User: The target is a ubiquitin-like domain-containing protein from Neoptera.

Target sequence: MKVTVTTLSDEIFVLDVSEDLELENFKAFCEIESGLSARDILIVHEGKPLLDGGLSLKSHGVKDGDVVILQHIQSQQPDLSEFD

Starting nanobody, numbered sequentially along the chain: QVQLQESGGGLVQAGGSLRLSCTTSGLTSLILLVSWFRQAPGEEREFVGAIRSFSGRTDYADSVKGRFTISRDNAKNTFYLQMNSLKTEDTAVYYCAALSVDYGYYTGEYGYWGQGTQVTVSS

Co-folded model of the target and the binder:
């Protein structure tokens, strides 16, 4: 199953993984490819966050060729680009 | 669940080139990245470089940057280390290792290793 991952920094990568791959393991691939810690990312598919790390991508409704959004989960902070 | 085997080592003169192969088998879809390491006699094992499974982005140790290149052939489940401009200091046993979701990732270590291949660079 090929899944296109897009990030907030405009990175795009394609993962070719088993449709039975659990979400937590999918996040591990996202960490290695993006550099963002798996615990700090949220996977969004068709406007819905994927939340059950023990369920497969297929069980979350992800299909071959789909696109997901990788979001960095941060506490509620102001834009840090203006502060050192 | 993942097996790695290196090949392509041998004797080469300084300034020469050599390509090592790391053939992967088993549950290879679980591999996050492949790294090359080397170990000379009496020394600690040294990181050489790594390649990510899907983006193909690479990282290299400073001692080999510009001389070594890591690549992969998805059709053959094989990773390559192209070594150019070889020096006698490159003499070592070279290992490939895999970081995978089924063993190593969650413990922070490479869970799967090849047996190693000897590279000897003569002056």
């Amino acid at each position: 199953m090929k899944v296109t991952v897009t990030t907030l920094s405009d990175e795009i990568f394609v993962l070719d993984v088993s449709e039975d791959l659990e979400l937590e393991n999918f996040k591990a691939f996202c960490e290695i490819e993006s550099g963002l810690s798996a615990r700090d990312i949220l996977i969004v598919h068709e406007g819905k966050p994927l939340l059950d790390g023990g369920l497969s991508l297929k069980s979350h409704g992800v299909k071959d060729g789909d696109v997901v959004i990788l979001q960095h989960i941060q506490s509620q902070q102001p834009d840090l680009s203006e502060f050192d | 669940q993942v097996q790695l085997q290196e090949s392509g080592g041998g004797l080469v003169q300084a300034g020469g080139s050599l390509r090592l192969s790391c053939t992967t088998s088993g549950l290879t879809s679980l591999i996050l990245l492949v790294s090359w390491f080397r170990q000379a006699p009496g020394e600690e094992r040294e990181f050489v470089g790594a390649i990510r499974s899907f983006s193909g982005r690479t990282d290299y140790a400073d001692s080999v940057k510009g001389r070594f290149t890591i690549s992969r052939d998805n059709a053959k489940n094989t990773f390559y280390l192209q070594m150019n401009s070889l020096k006698t200091e490159d003499t070592a046993v070279y290992y490939c290792a895999a970081l995978s979701v089924d063993y190593g990732y969650y413990t922070g270590e490479y869970g799967y290793w090849g047996q190693g291949t000897q590279v000897t660079v003569s002056s």

Expert: Every structure and every effect on binding here is computed from a model of the interface, not measured.

User: In the first round, what do S29Y in the binder's CDR1 and F54G in CDR2 do?

Expert: The pair is predicted to bind much more tightly and becomes the running best. Binder S29 only grazes target F29, whereas Y29 lies against the target's loop residues S18 and L21. G54 gives up the phenylalanine's packing on target L15, D16, F29 and E33, and its backbone hydrogen bond to E33, for a backbone-to-backbone bond with D16. Losing the side chain plausibly lets CDR2 approach that strand. Binder R57 gains a salt bridge to target E33, while binder R52, S55 and Y106 each lose a hydrogen bond. The substitutions share the credit.

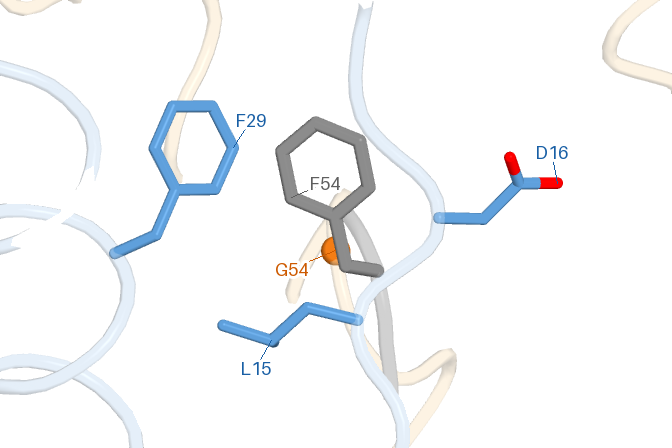
F54G near target L15, D16 and F29, with the old binder laid onto the new pose, the old side chain gray, the new one orange and target residues blue. In every panel, a dashed line is a polar contact in that particular model; the discussion ignores those that don't recur across predictions.

User: What about L32V in CDR1 with S53N in CDR2?

Expert: That variant ranks far lower. Binder L32 rests on A28, F29 and I32 of the target's helix, and S53 brushes target D16 and F29. The variant has no reliable placement, so its contacts cannot show which substitution matters.

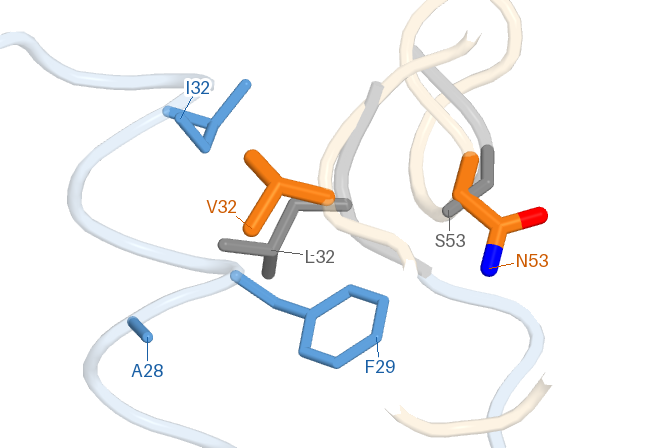
L32V and S53N laid onto the earlier pose, with target A28, F29 and I32.

User: And G54K alone?

Expert: It is predicted to bind much more weakly. The glycine's backbone bond to target D16 gives way to an uncertain pose. Lysine could in principle pair with that aspartate, but so close an approach may leave it no room.

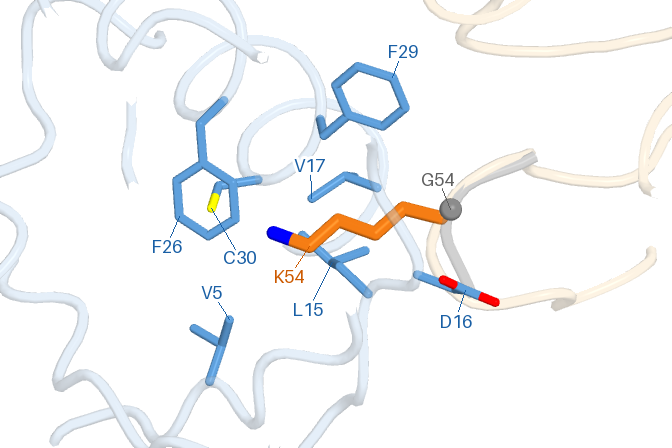
G54K laid onto the earlier pose, among target residues including L15, D16 and F29.

User: How does S55R, next along CDR2, fare?

Expert: The modelled interaction gets much weaker. Binder S55 hydrogen-bonds to target E33, and with arginine no convincing arrangement emerges. Despite the complementary charge, a short hydroxyl side chain seems to fit better.

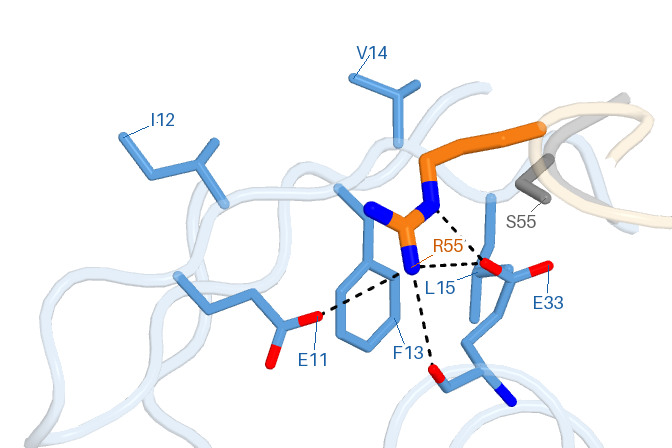
S55R with nearby target residues including E11, L15 and E33.

User: Suppose G54F is combined with Y105S in CDR3?

Expert: This is a far poorer predicted binder. In the running best, G54 bonds to target D16, while Y105 leans on target A28 and E31 and hydrogen-bonds to the latter. The variant's pose is unresolved, and either substitution could be responsible.

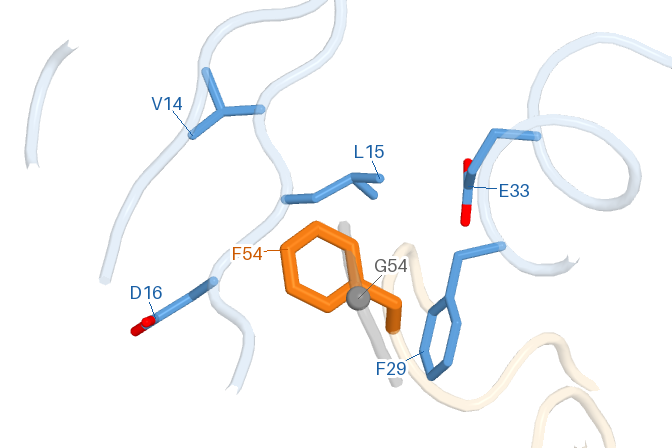
G54F with target V14, L15, D16, F29 and E33.

User: What happens with G54T and R57Y, both in CDR2?

Expert: They are predicted to destabilize the complex greatly. T54 packs against target L15, D16, V17 and F29 but lacks the glycine's backbone bond. Y57 makes no lasting contact, whereas arginine forms a salt bridge with target E33. The added packing apparently cannot replace those polar links.

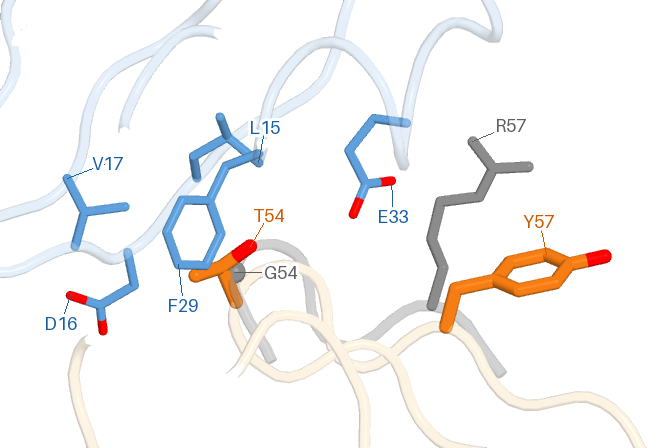
G54T and R57Y with target L15, D16, V17, F29 and E33.

User: And Y29I with L32V, both in CDR1?

Expert: The design ranks lower. Binder I29 keeps target S18 but loses L21, suggesting that the longer aromatic side chain spans this loop better. V32 still meets target A28, F29 and I32, and binder Y105 shifts its packing from target E31 to I32. Neither substitution is isolated.

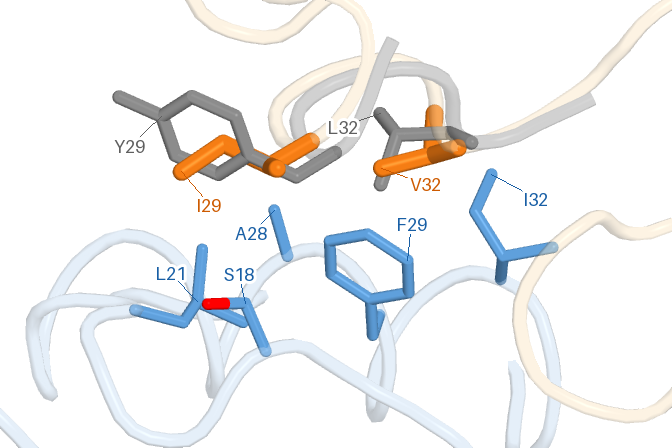
Y29I and L32V with target S18, L21, A28, F29 and I32.

User: What does S53A with G54F give?

Expert: A much weaker modelled interaction. Binder S53 sits lightly against target D16 and F29, beside the backbone bond from G54, and the variant cannot be placed with confidence. Bulk at 54 is a plausible cause, though the missing serine hydroxyl may contribute.

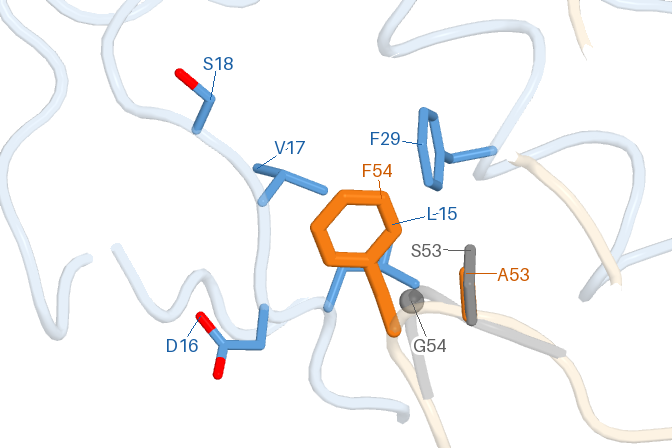
S53A and G54F laid onto the earlier pose, with target L15, D16, V17, S18 and F29.

User: How about Y29D with G54F?

Expert: That pair ranks far below the running best. Binder D29 only skims target F29, abandoning S18 and L21. The pose shifts, and F54 resumes its original packing on target L15, D16, F29 and E33. Starting contacts from binder L33, R52 and S55 return, while R57 loses its salt bridge to target E33. In effect, the first round is largely undone.

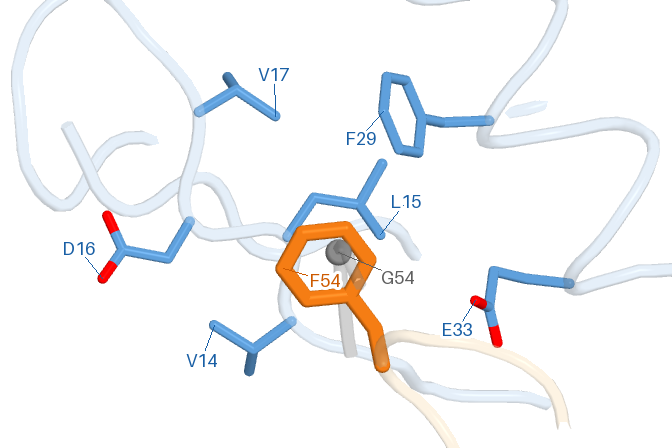
G54F with target V14, L15, D16, V17, F29 and E33.

User: What is the prediction for G54E?

Expert: It is expected to bind far more weakly. The backbone bond to target D16 is replaced by no dependable pose. Repulsion from D16 is conceivable, but lysine also ranks far lower, so size or backbone flexibility is the likelier common explanation.

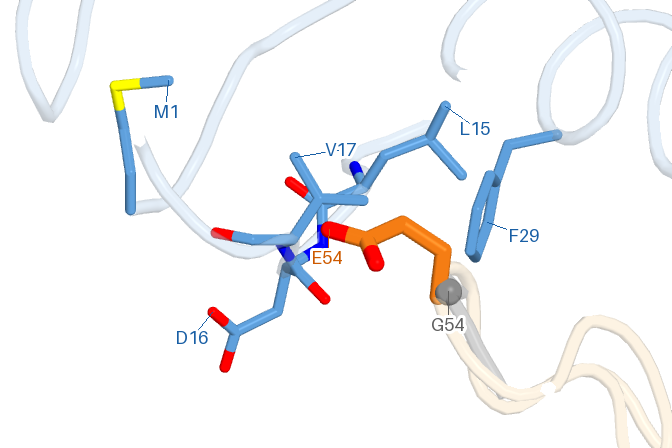
G54E laid onto the earlier pose, near target L15, D16, V17 and F29.

User: Turning to CDR3, what does L99Q do?

Expert: It is predicted to stabilize the complex and joins the running best. Binder L99 has only marginal contact with target I32, and the more polar Q99 has no persistent contact at all. The contacts do not explain the gain.

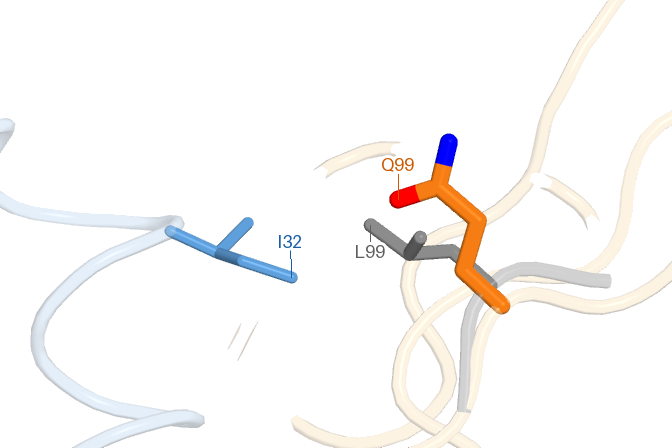
L99Q with target I32.

User: On that background, what about S55D in CDR2 with Y106M in CDR3?

Expert: The result is a much poorer predicted binder. Binder S55 bonds to target E33 and Y106 covers target E31 and I32, but the variant has no trustworthy pose. Aspartate would put like charges together and methionine removes an aromatic face, so either could hurt.

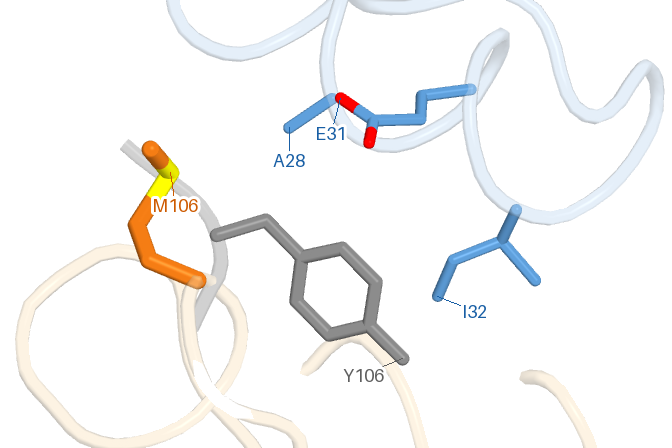
Y106M laid onto the earlier pose, with target A28, E31 and I32.

User: And S53K in CDR2 with Y103S in CDR3?

Expert: Together they rank much lower. Binder S53 grazes target D16 and F29, Y103 grazes target N25, and neither replacement holds a contact. Such faint losses hardly account for the drop, though lysine might disturb CDR2 next to G54.

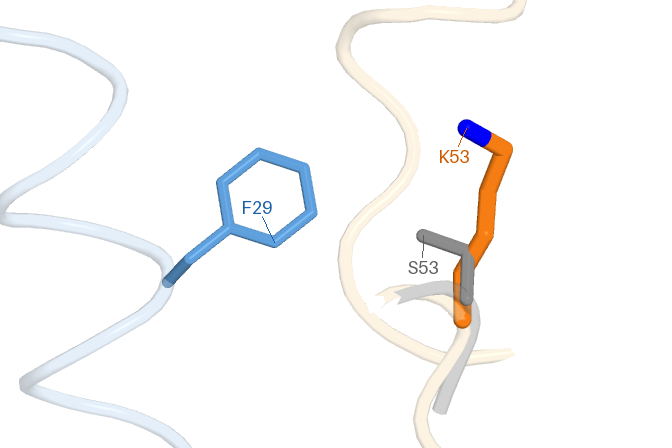
S53K with target F29.

User: How does G54D compare?

Expert: The modelled interaction weakens sharply. Again, a design bonded to the backbone of target D16 turns into one with no settled pose. Even this shorter side chain seems hard to accommodate in place of glycine.

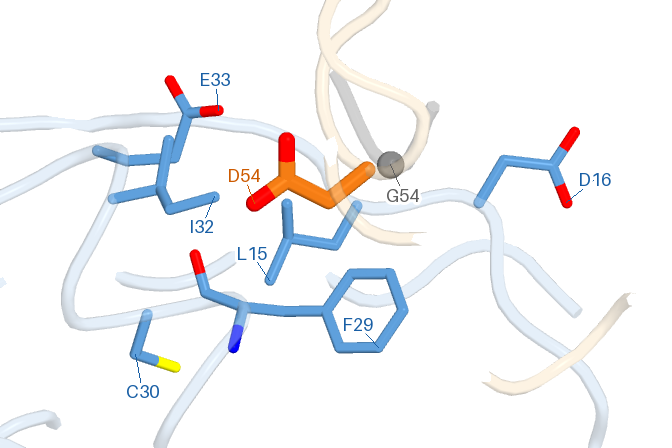
G54D laid onto the earlier pose, near target residues including L15, D16, F29 and E33.

User: What if Y29F accompanies S55R?

Expert: The variant is predicted to bind much more weakly. Binder Y29 normally meets target S18 and L21, and S55 meets target E33, but the new pose is uncertain. S55R alone causes a large drop in the earlier round, so this says little about the tyrosine's hydroxyl.

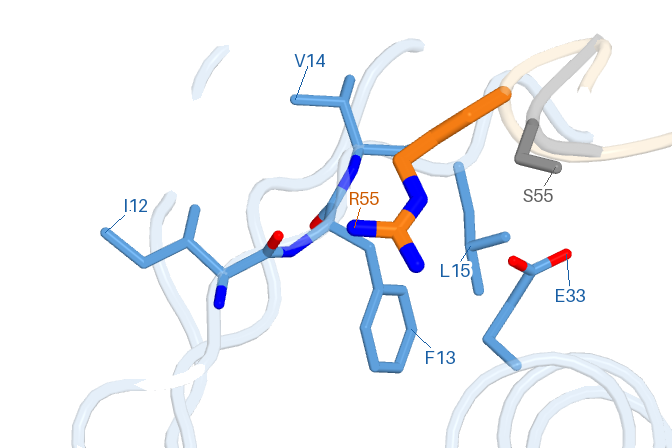
S55R laid onto the earlier pose, with target I12, F13, V14, L15 and E33.

User: What do Y103S and Y105K do together in CDR3?

Expert: They make a better predicted binder, and both enter the running best. Binder S103 lightly touches target E24 as well as the N25 that tyrosine brushes. Position 105 has no stable contact in this background, as either tyrosine or lysine. A positive charge might suit the acidic helix, but no salt bridge appears and the contacts leave the gain unexplained. The result does hint that S53K drives the earlier drop involving Y103S.

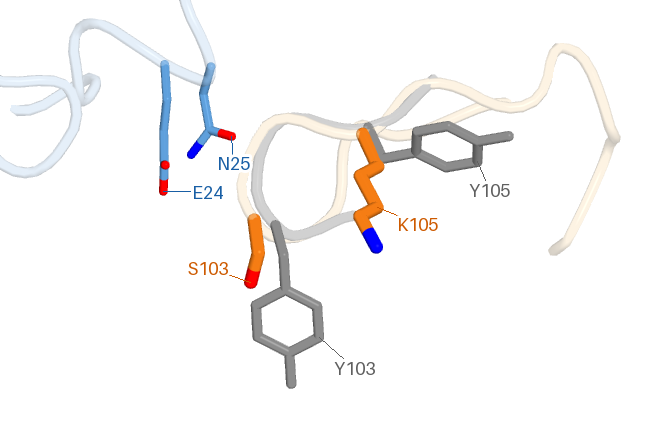
Y103S and Y105K with target E24 and N25.

User: What about V101G, also in CDR3?

Expert: It is predicted to destabilize the complex substantially. Binder V101 sits against target N25 and A28, whereas glycine scarcely reaches N25. Binder Y29 also loses target L21, and R52 loses a salt bridge with target E33. The valine probably braces the wider interface against the helix.

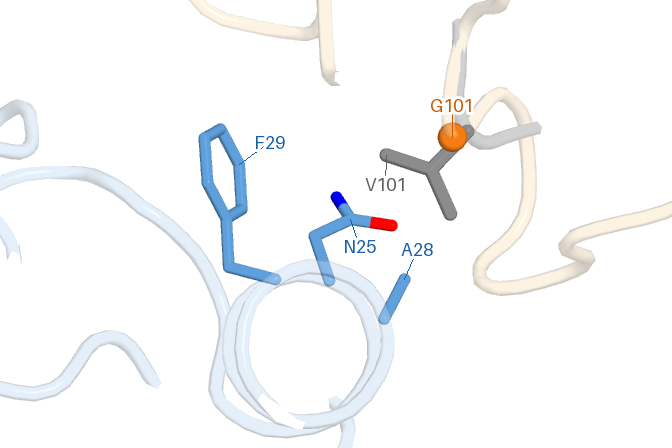
V101G with target N25, A28 and F29.

User: And R57N in CDR2 with G104E in CDR3?

Expert: That design ranks far lower. Binder R57 pairs with target E33, and the backbone of G104 hydrogen-bonds to target N25. The variant yields no clear pose. Asparagine cannot form the salt bridge and glutamate may constrain the loop, but their effects cannot be separated.

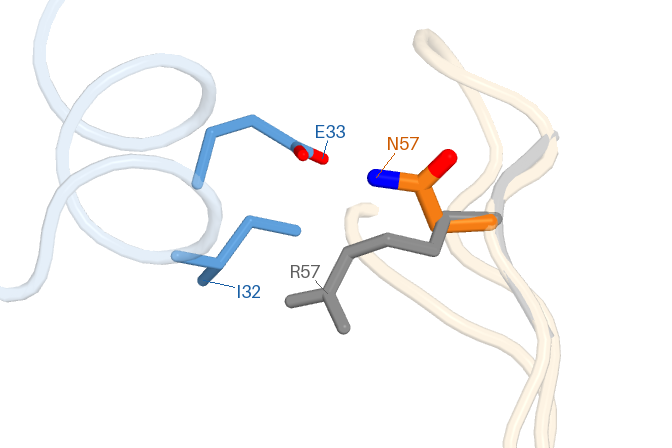
R57N laid onto the earlier pose, with target I32 and E33.

User: Which design is best overall?

Expert: The one carrying S29Y, F54G, L99Q, Y103S and Y105K. It ranks far above the start, and its interface is predicted with confidence.

Final sequence: QVQLQESGGGLVQAGGSLRLSCTTSGLTYLILLVSWFRQAPGEEREFVGAIRSGSGRTDYADSVKGRFTISRDNAKNTFYLQMNSLKTEDTAVYYCAAQSVDSGKYTGEYGYWGQGTQVTVSS

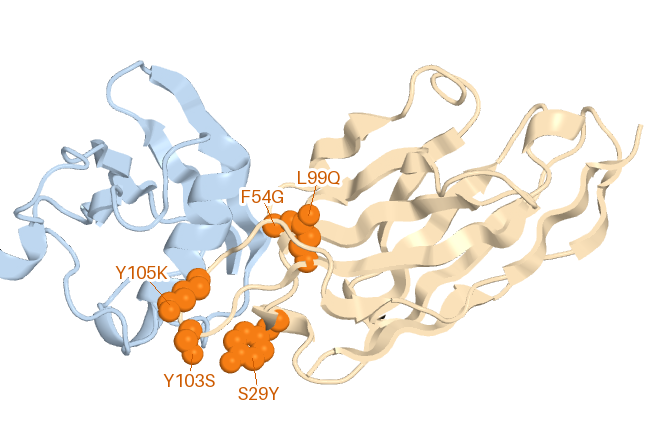
The whole final complex, with the target pale blue, the binder pale orange and side chains that differ from the start as orange spheres.

User: What does this target want from a binder?

Expert: The predictions favor nonpolar packing along its helix, with polar links beside it. Binder L30 and V101 meet target N25, V101 and L32 cover target A28, L32 reaches target F29, and Y106 rests on target I32. The backbone of binder G104 also bonds to target N25. Among these, the case for a packing side chain is clearest at 101. A large aromatic at binder 29 appears to suit the target's S18 and L21 loop.

In CDR2, the predictions favor glycine at 54, whose backbone bonds to target D16, and a small hydrogen-bonding serine at 55. That serine and the arginines at binder 52 and 57 converge on target E33. Polar residues at binder 99, 103 and 105 are favored too, for reasons the contacts leave open.

They argue against charged side chains at binder 54, arginine at 55 and glycine at 101. Other replacements at 54, and departures from Y29, L32, S53, R57, G104 or Y106, also rank lower, but only in pairs, so those warnings are less certain.